The target is a putative nucleic acid-binding protein from Aurantimonadaceae.

Target sequence: MDGPTIYLDTNVLIALVEPVAPLTPNQRVFVEQIDAGALIAVTSEIALAECLVKPLTDAVAHTVRAYYALFASQSWLAVMSVSRAVLVEAAALRAAHRMALPDAIHVASARLAEASAFVTDDRRLPVPAVEKLGWSDMPVIR

Starting minibinder: MRRRRRRRRRRRSRLREEMEEFYKAMEKRAKLYSGSSFSGSGSGSSYYRFLFRIFKAVVNAYEKELKEIEEE

The structures here are computed rather than measured, so every effect on binding is a prediction.

## Trial 1: position 50

What does F50->K do in the binder's second helix? It scores below the starting design and is dropped. F50 rests against the target's L16 and W76, whereas the lysine variant cannot be placed reliably. A charge is probably unwelcome on this hydrophobic patch.

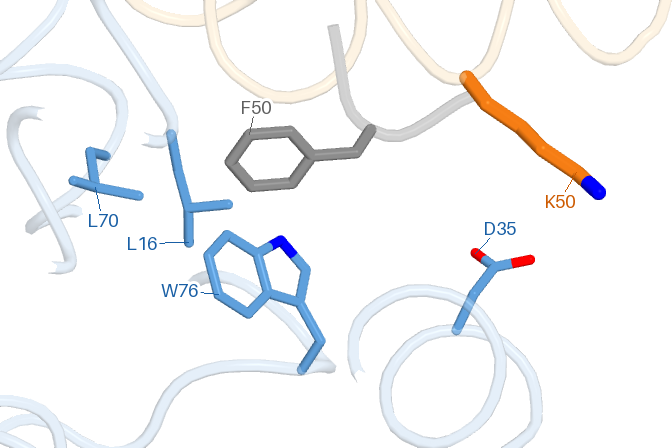
F50->K is overlaid on the earlier pose near target L16 and W76, with the old side chain gray, the new one orange and target residues blue. Dashes in these pictures mark polar contacts in a single prediction; the text counts only contacts that most of the models share.

## Trial 2: position 50 again

What about F50->L? This scores above the start and becomes the working design. Leucine keeps the contact with target W76 and gives up L16. A smaller, still nonpolar side chain may fit more comfortably, though the contacts alone don't explain the gain.

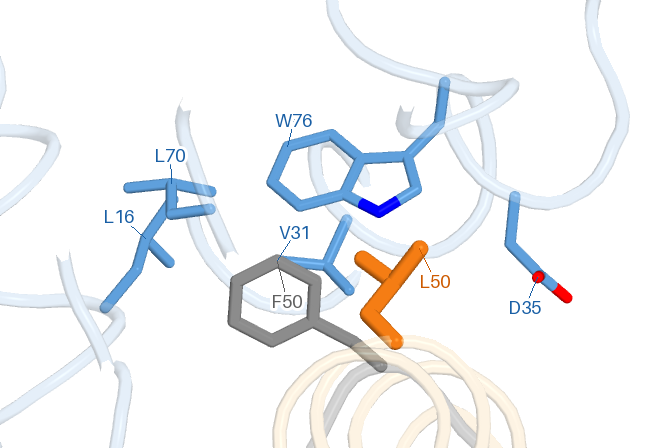
F50->L is shown near target L16, V31 and W76.

## Trial 3: positions 18, 49, 50 and 61

How does E18->Q + R49->D + L50->K + A61->M fare? It scores far below the working design, with no dependable docking, and is discarded. The mutations remove the charges that paired with target R65 and D35, put an acid near D35, and replace the leucine touching W76 with lysine. Any of these could contribute.

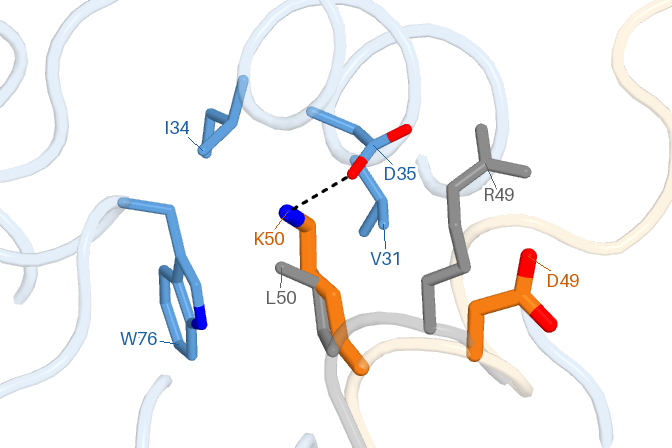
L50->K and R49->D are shown with target D35 and W76.

## Trial 4: position 33

Can the first helix take Y33->K? The variant scores below the working design, so tyrosine stays. Its ring lies against target P19, in a loop, while lysine leaves the binder's placement uncertain. That nonpolar surface probably offers a charge little compensation for lost water.

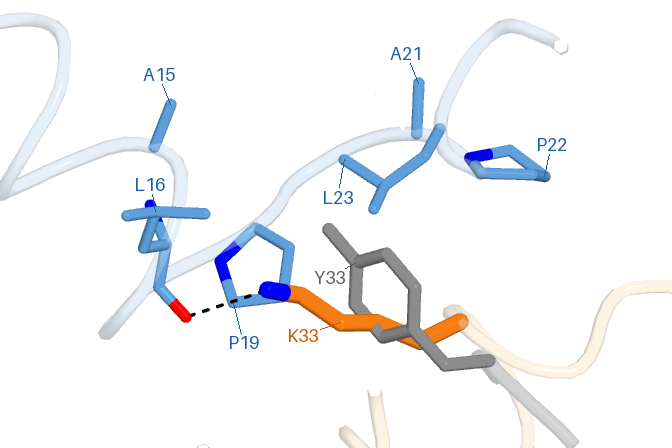
Y33->K is shown beside target P19, A21, P22 and L23.

## Trial 5: position 47

What follows from Y47->W in the second helix? Tryptophan scores above the working design and is kept. Tyrosine hydrogen-bonded to the backbone of target L16 and touched L23 and V31; the larger ring keeps L23 and reaches R28 and E32 instead. Binder L50 also gains target I34, while binder S46 loses its contacts. Broader nonpolar coverage may outweigh the lost hydrogen bonds.

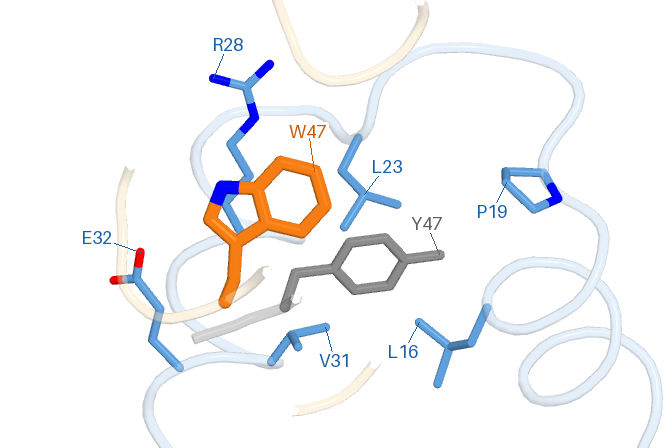
Y47->W is shown among target L16, L23, R28, V31 and E32.

## Trial 6: position 32

Does L32->V matter in the first helix? It scores below the working design and is set aside. Both side chains touch target P19, V20 and A21. Elsewhere, two hydrogen bonds appear and binder W47 loses target E32. The contacts give no clear explanation, but the shorter valine may cover the loop less snugly.

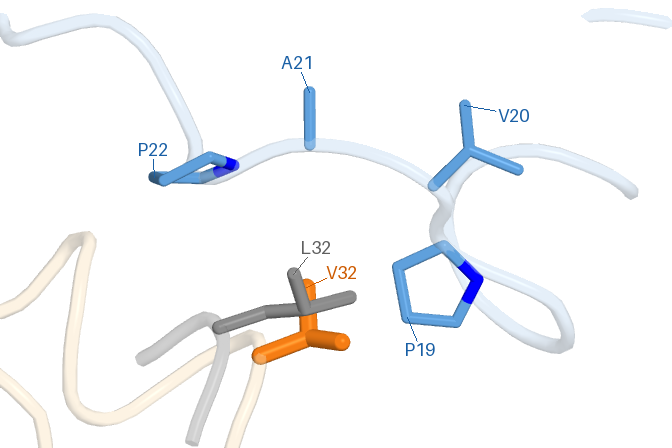
L32->V is shown against target P19, V20, A21 and P22.

## Trial 7: position 65

What happens with E65->K, late in the second helix? The result scores far below the working design, and glutamate stays. Its salt bridge with target R65 gives way to two positive charges close together, and binder W47, L50 and I54 each lose a contact. Repulsion in place of attraction is the likely cause.

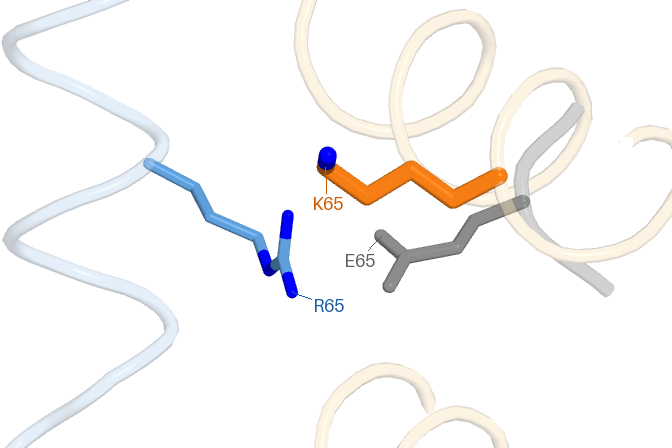
E65->K is shown beside target R65.

## Trial 8: positions 21, 22, 61 and 62

How does the binder respond to E21->Y + F22->L + A61->L + Y62->K? It scores far below the working design, and the set is dropped. Binder F22 and Y62 both leaned on target H62, and Y62 also hydrogen-bonded to target R65. The variant has no trustworthy placement. Losing both rings and putting lysine near arginine are plausible causes, though neither is tested alone.

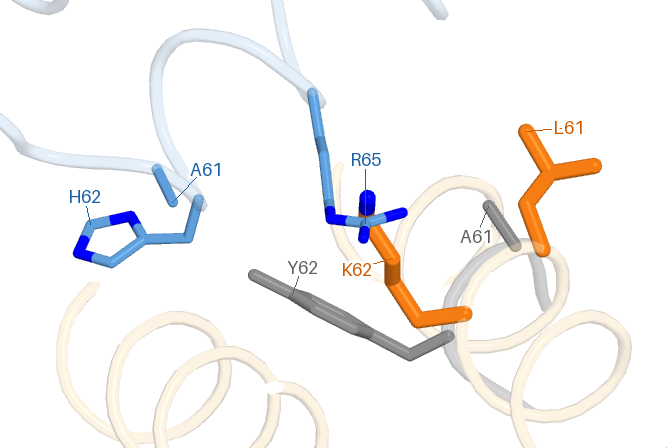
Y62->K and A61->L are overlaid on the earlier pose near target H62 and R65.

## Trial 9: positions 18, 47, 50 and 57

Where does E18->S + W47->F + L50->M + A57->Y land? It scores far below the working design, docks unreliably and goes no further. The set removes a salt bridge to target R65, shrinks the ring on L23, alters the side chain on V31, I34 and W76, and adds bulk where alanine only grazed the target. Their effects cannot be separated.

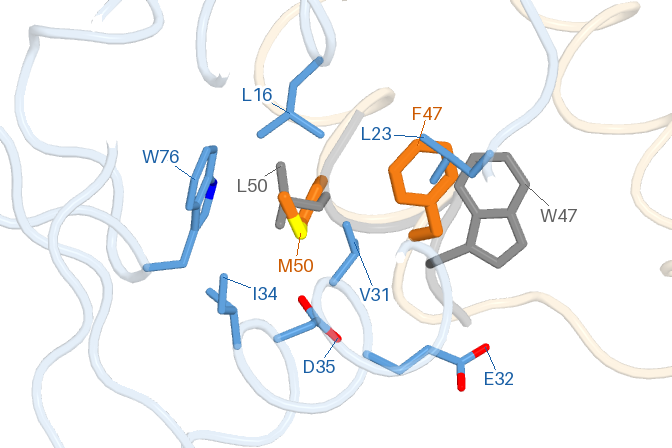
L50->M and W47->F are shown with target L23, V31, I34 and W76.

## Trial 10: position 61

What does A61->S change in the second helix? Serine scores far above the working design and is carried forward. Alanine only brushed target R65, whereas the added hydroxyl hydrogen-bonds to it. Binder Y33 and Y62 also gain hydrogen bonds to the target's backbone. These bonds may explain the gain, which comes even though binder E18 loses its salt bridge to R65 and binder W47 loses target R28 and E32.

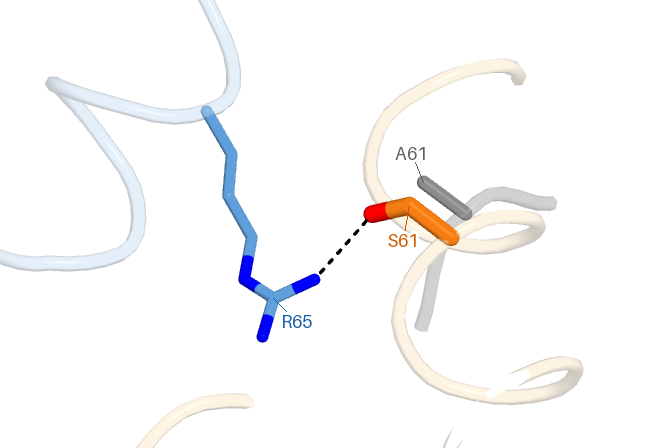
A61->S is shown next to target R65.

## Trial 11: positions 22, 48, 49 and 58

What comes of F22->N + Y48->G + R49->K + V58->K? The combination scores far below the working design and is not kept. Binder F22 touched target H62, and binder V58 sat against target R65 and A66; the other two had little contact. With no reliable complex to inspect, suspects include the lost ring, a lysine beside R65 and a helix-loosening glycine.

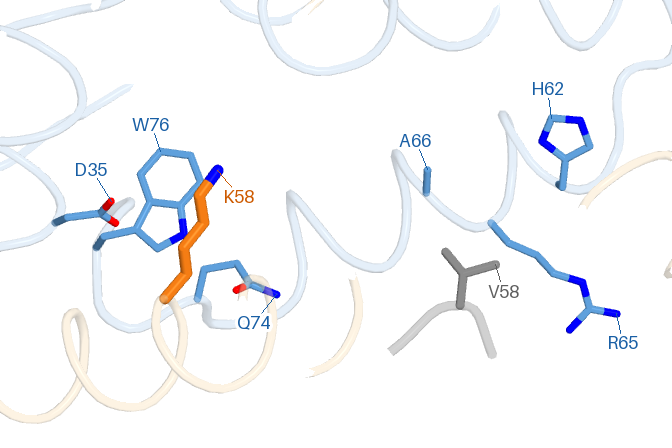
V58->K is overlaid on the earlier pose near target R65 and A66.

## Trial 12: position 29

How does R29->Y compare in the first helix? It scores about level with the working design, which keeps arginine. Either side chain lies along target E18 and P19, although binder Y33 loses a hydrogen bond in the variant. The position seems to need no positive charge.

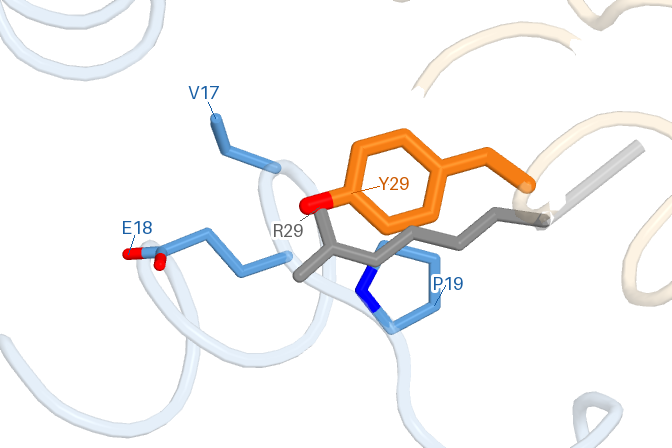
R29->Y is shown with target V17, E18 and P19.

## Trial 13: positions 32, 33, 46 and 51

What is the effect of L32->I + Y33->A + S46->A + L51->M? Together they score above the working design, and all four are adopted. Binder I32 holds target P19, V20 and A21 but gives up P22. Binder A33 keeps P19 and trades a hydrogen bond to V17 for a backbone-to-backbone one with L23.

In the second helix, A46 meets target V31, E32 and D35, where serine had no lasting contact. M51 settles against target L16 and W76, where leucine only skimmed L16. Binder R29 also gains a salt bridge to target E18 and a hydrogen bond to T63. Closer nonpolar packing may help, but no single mutation can be credited.

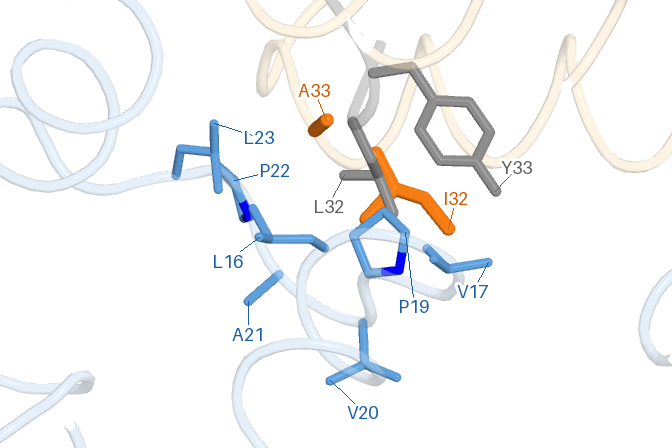
L32->I and Y33->A are shown along target P19, V20, A21, P22 and L23.

## Trial 14: positions 20, 29, 34 and 59

Does E20->R + R29->Y + S34->E + V59->A make a difference? It scores much the same as the working design and is left out. Binder positions 20, 34 and 59 have little or no target contact before or after. Tyrosine stays against target E18 and P19 without arginine's polar bonds, a loss that new contacts from binder M51 and I54 may offset.

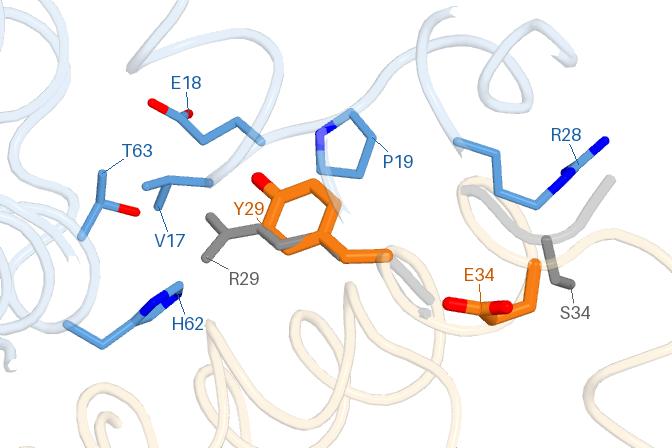
R29->Y and S34->E are shown with target E18, P19, R28 and T63.

## Trial 15: position 29 again

And R29->Y alone on this working design? The two score roughly even, so arginine remains. Tyrosine again keeps the packing but lacks the salt bridge to target E18 and the hydrogen bond to T63, which suggests those bonds add little overall. Binder M51 gains target V17, while binder A33 loses its contacts.

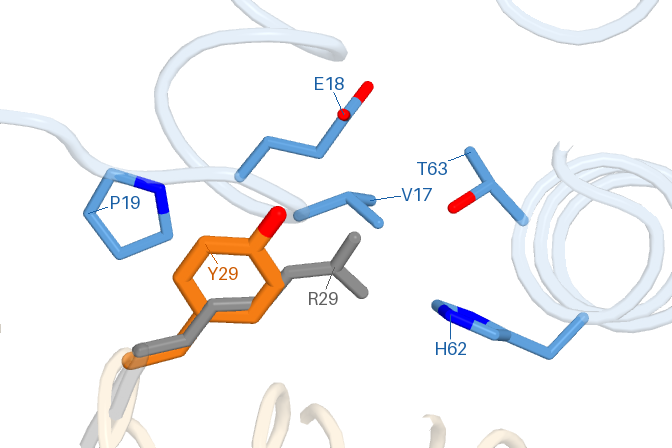
R29->Y is shown near target E18, P19 and T63.

## Trial 16: position 72

What about E72->Q at the binder's C-terminus? It scores on a par with the working design and is not taken up. Neither residue holds a contact with the target, so this charge probably matters little.

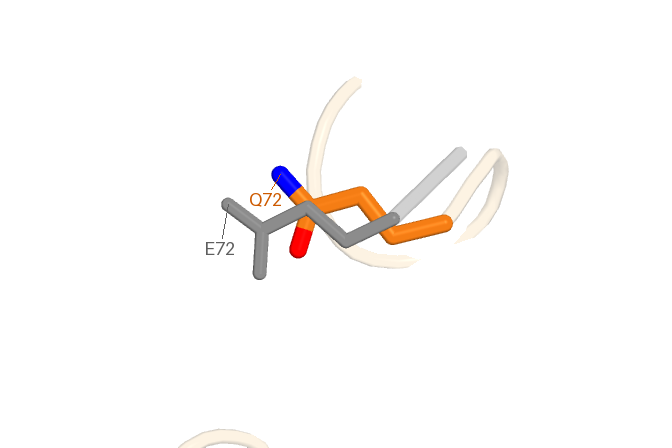
E72->Q is shown with no target residue close enough to draw.

## Trial 17: positions 15, 22, 50 and 65

How does L15->N + F22->N + L50->M + E65->F turn out? It scores far below the working design and is discarded, its placement uncertain. Binder L15 only grazed the target, but F22 touched target H62, L50 covered V31, I34, D35 and W76, and E65 paired with target R65. Losing that salt bridge may contribute, as trial 7 suggests, but the causes remain entangled.

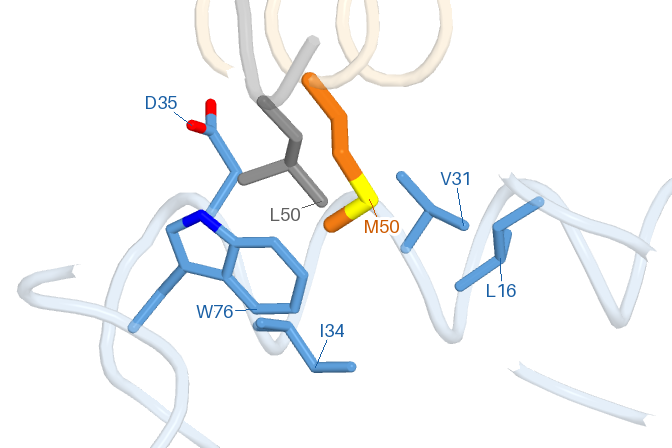
L50->M is shown among target V31, I34, D35 and W76.

## What the predictions favor

The best design comes from trial 13 and scores far above the start, with a confidently modeled interface. It carries L32->I + Y33->A + S46->A + Y47->W + F50->L + L51->M + A61->S.

Final sequence: MRRRRRRRRRRRSRLREEMEEFYKAMEKRAKIASGSSFSGSGSGSAWYRLMFRIFKAVVNSYEKELKEIEEE

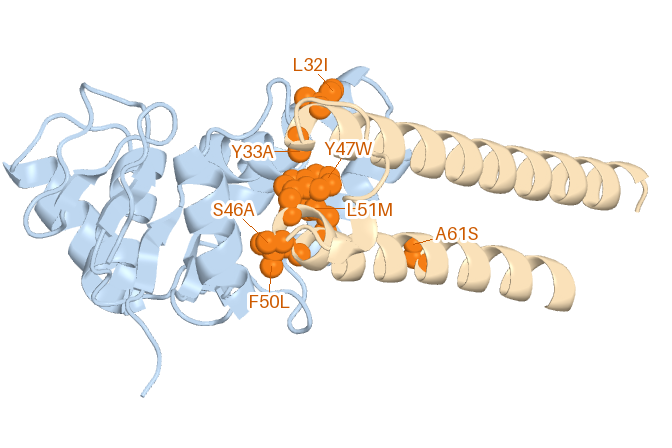
The final complex shows the target in pale blue, the binder in pale orange and the changed side chains as orange spheres.

The predictions favor nonpolar side chains over the target's L16, L23, V31, I34 and W76, particularly binder W47 and L50. Binder A46 and M51 extend this patch, and I32 and A33 follow the target's P19 loop, though those four are supported only as a group.

Around target R65, the models favor a small hydrogen-bonding serine at binder position 61 and an acid at 65. Binder F22 and Y62 against target H62, I54 and V58 against target A66, and R49 paired with target D35 complete the interface, but none is tested alone. Binder position 29 accepts arginine or tyrosine.

The predictions argue against lysine at binder positions 33 and 50, against shortening position 32 to valine, and above all against a positive charge at position 65 facing the target's arginine.